Side-chain edits to a nanobody against an SRPBCC family protein

The target, an SRPBCC family protein or one domain of it: MQTIEKSIEVDAPVGTVYNQWTQFEEFPLFMEGVERVEQLDDRRLHWVARFGGKRKEWDAEIVEQVPDQRVAWRSISGTPNEGQVRFTPTDRNGTVITLRLNFEPETTMERIAGSLGMVGSRVESDLRHFKDFIQHRQTETGAWRGEIRGGQTSGPGDSGAQ

The starting nanobody: EVQLVESGGGLVQAGGSLRLSCAASGFTFSSSVMYWYRQAPGKQRVVVASIAPHGSAGYSNSVKGRFTISRDNAKNTVYLQMNSLKPEDTAVYYCARKIPGYPNYLRHWGQGTQVTVSS

The two are predicted to dock like this:
Amino acid sequence: MQTIEKSIEVDAPVGTVYNQWTQFEEFPLFMEGVERVEQLDDRRLHWVARFGGKRKEWDAEIVEQVPDQRVAWRSISGTPNEGQVRFTPTDRNGTVITLRLNFEPETTMERIAGSLGMVGSRVESDLRHFKDFIQHRQTETGAWRGEIRGGQTSGPGDSGAQ
Amino acid sequence: EVQLVESGGGLVQAGGSLRLSCAASGFTFSSSVMYWYRQAPGKQRVVVASIAPHGSAGYSNSVKGRFTISRDNAKNTVYLQMNSLKPEDTAVYYCARKIPGYPNYLRHWGQGTQVTVSS
């Protein structure tokens, strides 16, 4: 597994940032690397994204989701990959987003290094675009405040869109 | 009963403009997130724009700078101004409303309006 971890500080409250992140089908509206996300149910997502000009599709399952703290997922079809996003409040009513991705290694050192650089740069760019998206908004477009632990959904009903 | 009725589609030459409208009823429009999606021939339906109740908007990269989503809460209407149209903008355009509550990903959909951009 190749691993990329990138962080960005966002000038918005943790609740707002987390709530917007749960709107997975809106990711194409700010992430250049994401062409489409379809939420199939509470825990399953279908992703279409580009890396280095290659279009990739996969299904993912959310295995952990804790309001205002984290979302973790793994692929359930296609090339193995997994990831986690964490949200940490700052002293200034802001949020640090830390995104970690693990994905299938390349077969040579040159391809391993190229893959890590390309994915890392794309992750940084996508985080910056999310930052711009949420900082130029006054409110998130929606929220899901349920919890997922060990692949099991629990918690209150959705708070809905604003 | 929720209703979303799109209008304003048609045939236009590349470089031209169209303004789509979506009349909404059967829900509290002024508190709802509204979307425009499109479905090109042989493709999956994809989001192109969103607008929050207070007017904050988002756009996909393929339309940013050319399309403008807006809303009139007094008329329960959402609009899509489409400028500098390209043949690849040819699609059925759908107005959508985010359904509040559980599950978080559901939408009410309009029946769509065809936009055809000739080269």

The site includes the target's helical residues Glu25, Glu26, Leu29 and Arg137, strand residues Arg36 and Gln39, and loops around Gln23, Asp42 and Trp144. The nanobody meets it with all three CDR loops and part of its framework. Residues are numbered sequentially along each chain, not by an antibody scheme. All structures and binding effects described here are computed rather than measured.

1. N104P changes the binder's CDR3, where Asn104 hydrogen-bonds to the target's Gln23 and Thr22 backbone and rests against Trp144. The mutant is predicted to bind worse, so the starting design remains the current lead. No reliable bound structure emerges. Proline cannot donate hydrogen bonds, which probably matters while the loop is held this way.

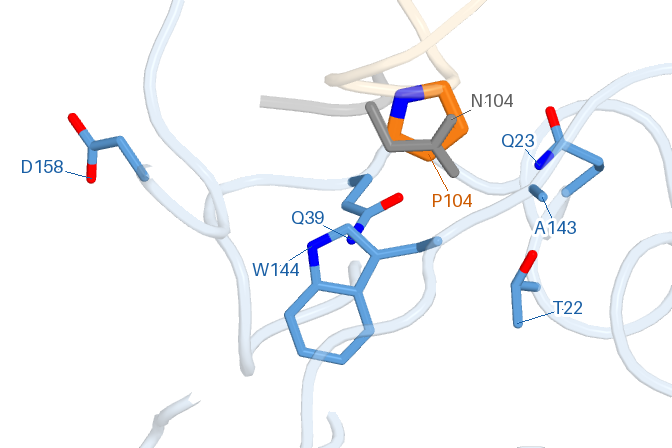
N104P, with the old side chain in gray, the new one in orange, and target residues including Thr22, Gln23 and Trp144 in blue. Each close-up shows one of several predicted models, with close polar atoms joined by dashes; a bond that most other predictions lack is treated as absent in the text.

2. V33D puts an acid in CDR1, where Val33 lies against the target's Thr141. The edit is expected to help, and this mutant becomes the current lead. Asp33 keeps that contact and adds a salt bridge to the target's Arg137, the likely source of the gain. Elsewhere, the binder's Tyr37 and Lys98 gain hydrogen bonds to Glu25 and Thr141 respectively, and its Pro103 meets Trp144.

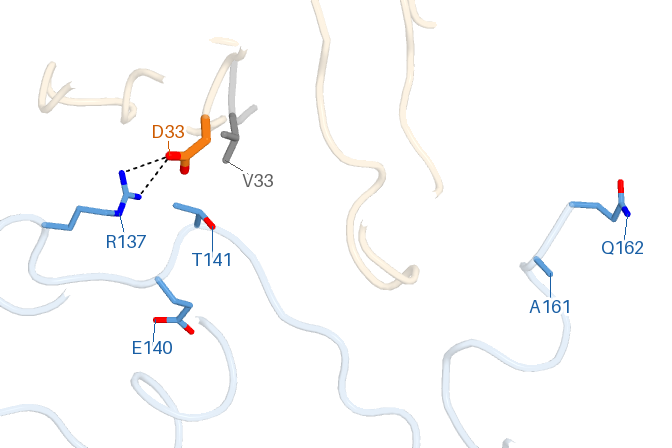
V33D beside target residues Arg137, Glu140 and Thr141.

3. D33N replaces the aspartate paired with the target's Arg137 by a neutral amide of similar shape. Predicted binding is worse, and Asp33 stays. Asn33 still hydrogen-bonds to Arg137 and also reaches the Thr141 backbone, but the salt bridge is gone. This suggests that the charge itself matters.

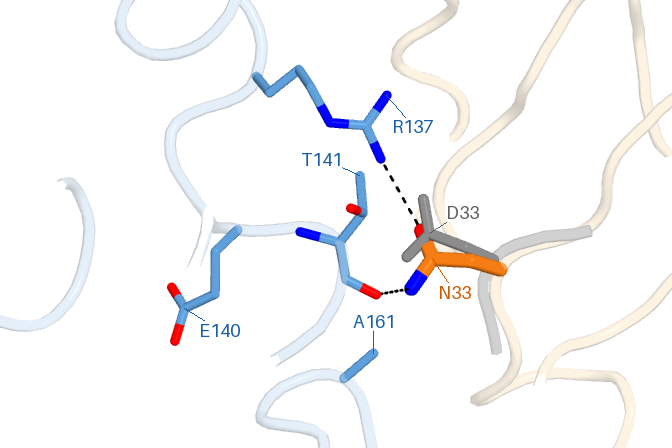
D33N with the target's Arg137, Glu140 and Thr141.

4. Y35H alters a CDR1 tyrosine that leans on the target's Glu26 and hydrogen-bonds to it. The mutant is predicted to bind about as well as the current lead, which keeps Tyr35. His35 makes the same kinds of contact with Glu26, so either polar ring seems able to serve this carboxylate.

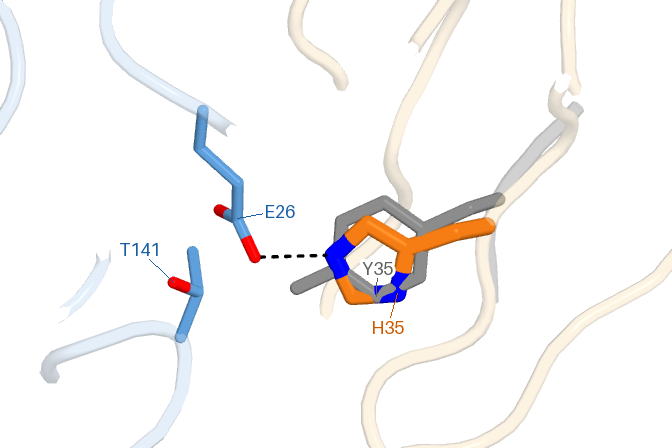
Y35H near target residues Glu26 and Thr141.

5. K98S shortens Lys98 in CDR3, which forms a salt bridge with the target's Glu26 and hydrogen bonds with Gln23 and Thr141. This is expected to hurt and is not kept. Ser98 only grazes those residues, probably because it is short and uncharged. The binder's Arg107 picks up a salt bridge to Glu26, while its Asn104 loses the bond to the Thr22 backbone.

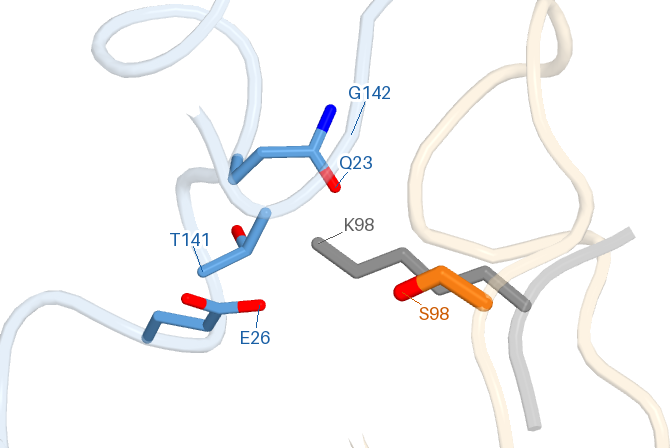
K98S among the target's Gln23, Glu26, Thr141 and Gly142.

6. S56W places a large ring in CDR2, where Ser56 of the current lead just brushes the target's His136. Predicted binding hardly changes, and serine is retained. Trp56 lies across the target's Phe133, His136 and Arg137, but the added contact brings no evident benefit. Perhaps the cost of shielding polar groups from water offsets it.

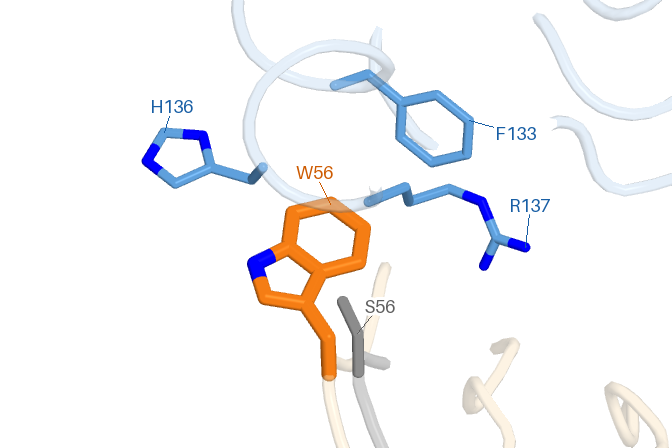
S56W with target residues Phe133, His136 and Arg137.

7. K98R swaps one basic side chain for another at the position that engages the target's Gln23, Glu26 and Thr141. The expected effect is neutral, so Lys98 stays. Arg98 rests against the target's Gly142 without reproducing lysine's polar bonds. A positive charge near the acidic Glu26 may therefore count for more than any particular bond.

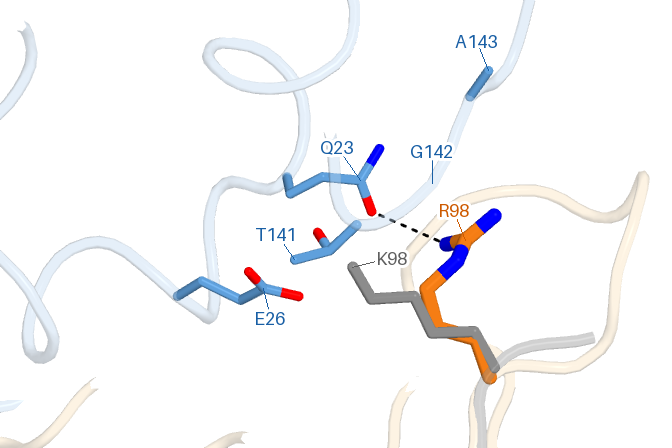
K98R with the target's Gln23, Glu26, Thr141 and Gly142.

8. D33R reverses the charge of the CDR1 residue that pairs with the target's Arg137 and touches Thr141. This mutant is predicted to bind far worse and is set aside. It cannot be placed on the target with confidence. Repulsion from Arg137, perhaps with crowding, would fit the order at this position: acid first, neutral residues next, base last.

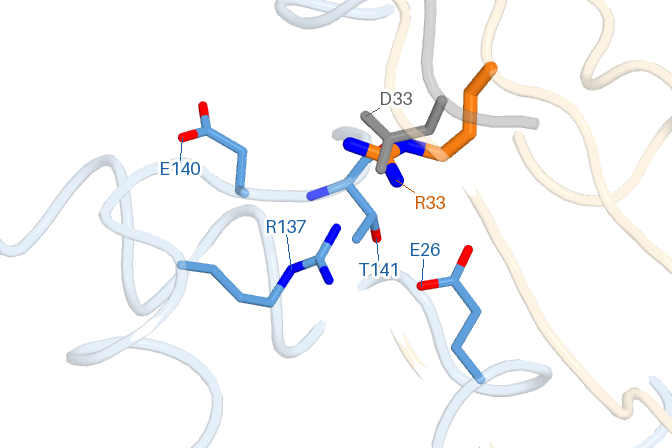
D33R near target residues Glu26, Arg137 and Thr141.

9. S50F adds bulk to CDR2 at Ser50, which makes only glancing contact with the target's Leu29. The edit is expected to hurt, leaving the current lead unchanged. The modelled complex is too uncertain to assign contacts, though a phenyl ring may simply be too large for the space.

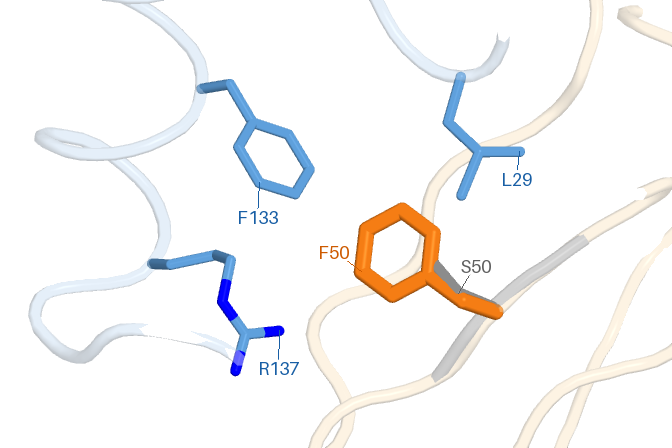
S50F laid onto the earlier design's pose, with the target's Leu29, Phe133 and Arg137.

10. K98H puts an imidazole in place of the lysine that reaches the target's Gln23, Glu26 and Thr141. Worse binding is predicted, and the edit is dropped. His98 scarcely reaches any of them. Histidine is shorter and mostly uncharged at neutral pH, so it probably shares serine's shortcomings.

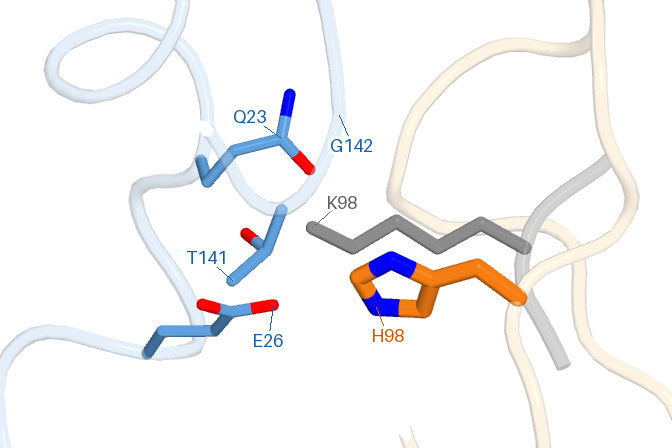
K98H beside target residues Gln23, Glu26 and Thr141.

11. K98Y offers the same target partners, Gln23, Glu26 and Thr141, a phenol instead of lysine's amine. The mutant is predicted to bind worse, so Lys98 again stays. No dependable pose is available to inspect. Still, serine, histidine and tyrosine all fall short while arginine does not, which points to a preference for a long, positive side chain.

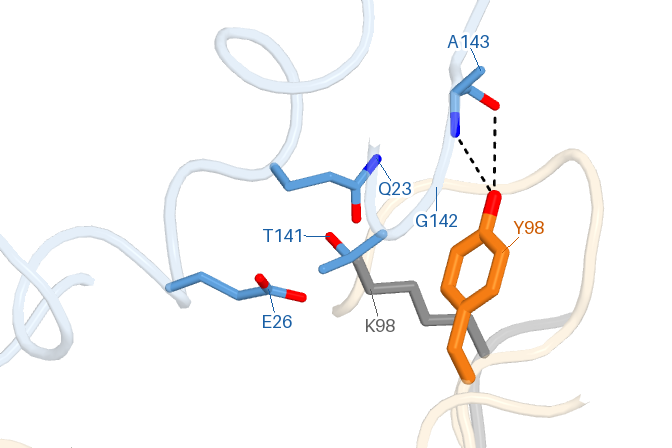
K98Y with the target's Gln23, Glu26, Thr141 and Ala143.

12. G58A adds a methyl group to CDR2, where Gly58 sits at the edge of contact with the target's Leu29. Better binding is predicted, and the current lead now carries V33D/G58A. Ala58 nestles against the target's Phe133. This small hydrophobic contact plausibly explains the gain, and alanine may also steady the backbone.

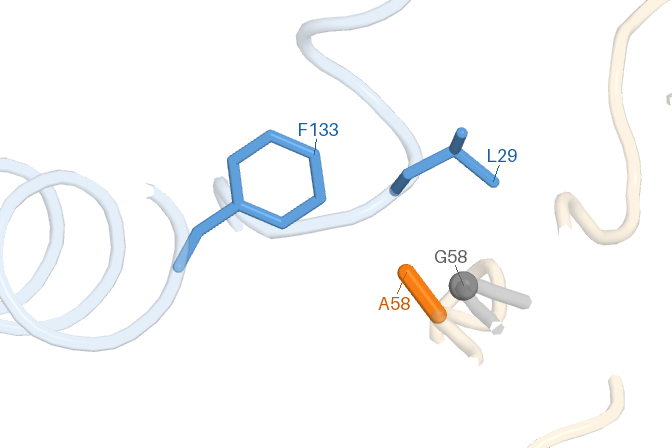
G58A near target residues Leu29 and Phe133.

13. S50A removes the hydroxyl from the CDR2 serine that skims the target's Leu29. The edit is expected to hurt and is left out. Ala50 touches Leu29 just as lightly, so the contacts do not explain the result. Since phenylalanine also fares worse, the position may prefer something both small and polar.

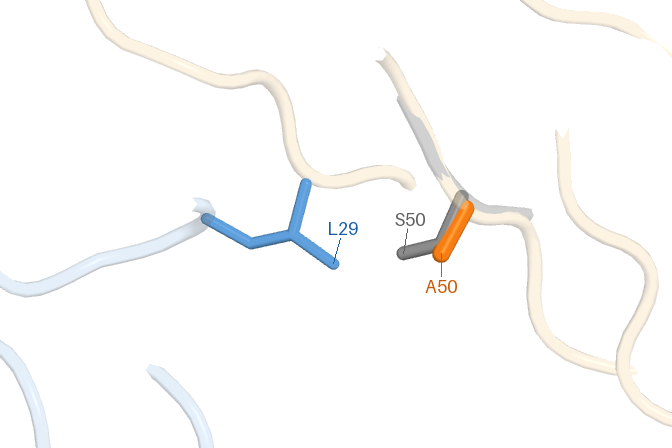
S50A beside the target's Leu29.

14. N104P is now made on the V33D/G58A lead, whose Asn104 only grazes the target's Thr22, Gln23, Gln39, Ala143 and Trp144. The mutant is predicted to bind far better and becomes the current lead. Pro104 sits against the target's Asp41, the binder's Pro103 gains contacts with Gln39 and Asp42, and its Ser56 meets Arg137. In exchange, the binder's Tyr105 leaves Gln39 and Asp41, and its Lys98 loses the hydrogen bond to Thr141. Unlike in the starting design, Asn104 here has no hydrogen bonds to the target to give up, so proline may be free to stiffen CDR3 in a better-fitting shape. The same edit can thus have opposite effects in different backgrounds.

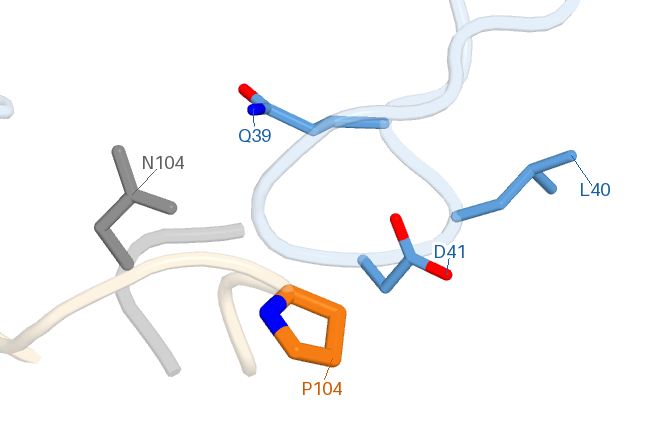
N104P with the earlier binder laid onto the mutant's pose, beside the target's Gln39, Leu40 and Asp41.

15. S56Y enlarges the CDR2 serine, which now rests on the target's Arg137. Binding is expected to stay about the same, and Ser56 remains. Tyr56 covers the target's Phe133, His136 and Arg137, as tryptophan does. This position appears to accept an aromatic ring without rewarding it.

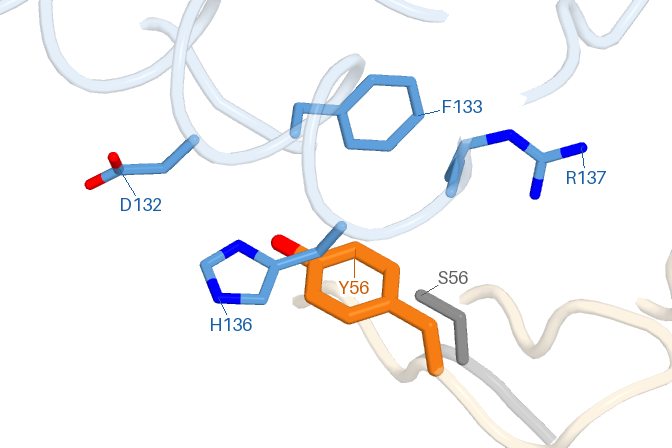
S56Y with target residues Asp132, Phe133, His136 and Arg137.

The best design of the series is V33D/G58A/N104P. It is predicted to bind far better than the starting nanobody, and its interface is modelled with confidence.

Its sequence: EVQLVESGGGLVQAGGSLRLSCAASGFTFSSSDMYWYRQAPGKQRVVVASIAPHGSAAYSNSVKGRFTISRDNAKNTVYLQMNSLKPEDTAVYYCARKIPGYPPYLRHWGQGTQVTVSS

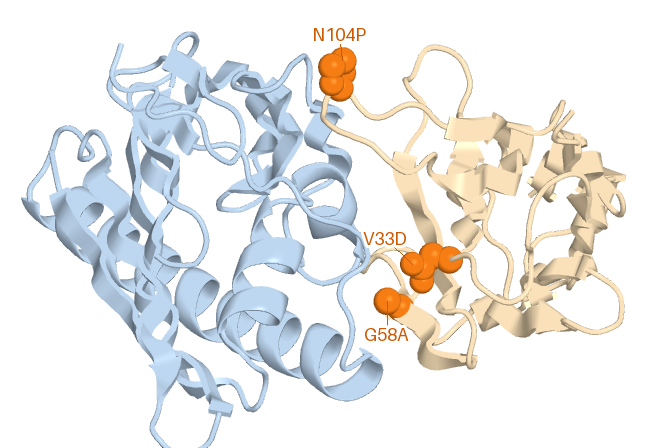
The whole final complex, with the target in pale blue, the binder in pale orange, and side chains that differ from the start as orange spheres.

Against this target, the predictions favor matched charges. They call for an acid at binder position 33 facing the target's Arg137, and lysine or arginine at 98 near Glu26. They also favor alanine at 58 against the target's Phe133, serine at 50 and, with Asp33 and Ala58 in place, proline at 104 against Asp41. Tyrosine or histidine at 35 supplies a hydrogen bond to the target's Glu26.

Unedited binder residues complete the modelled interface. Arg107 pairs with the target's Glu25, Tyr105 hydrogen-bonds to Gln23, and Tyr102 and Pro103 lie against Trp144. In the framework, Gln44 and Val46 meet the target's Arg36, while Val47 covers Pro28 and Leu29.

The predictions argue most strongly against arginine at binder position 33, and also against neutral residues at 33 or 98 and nonpolar replacements at 50. A large aromatic ring at 56 adds contact but no expected binding strength.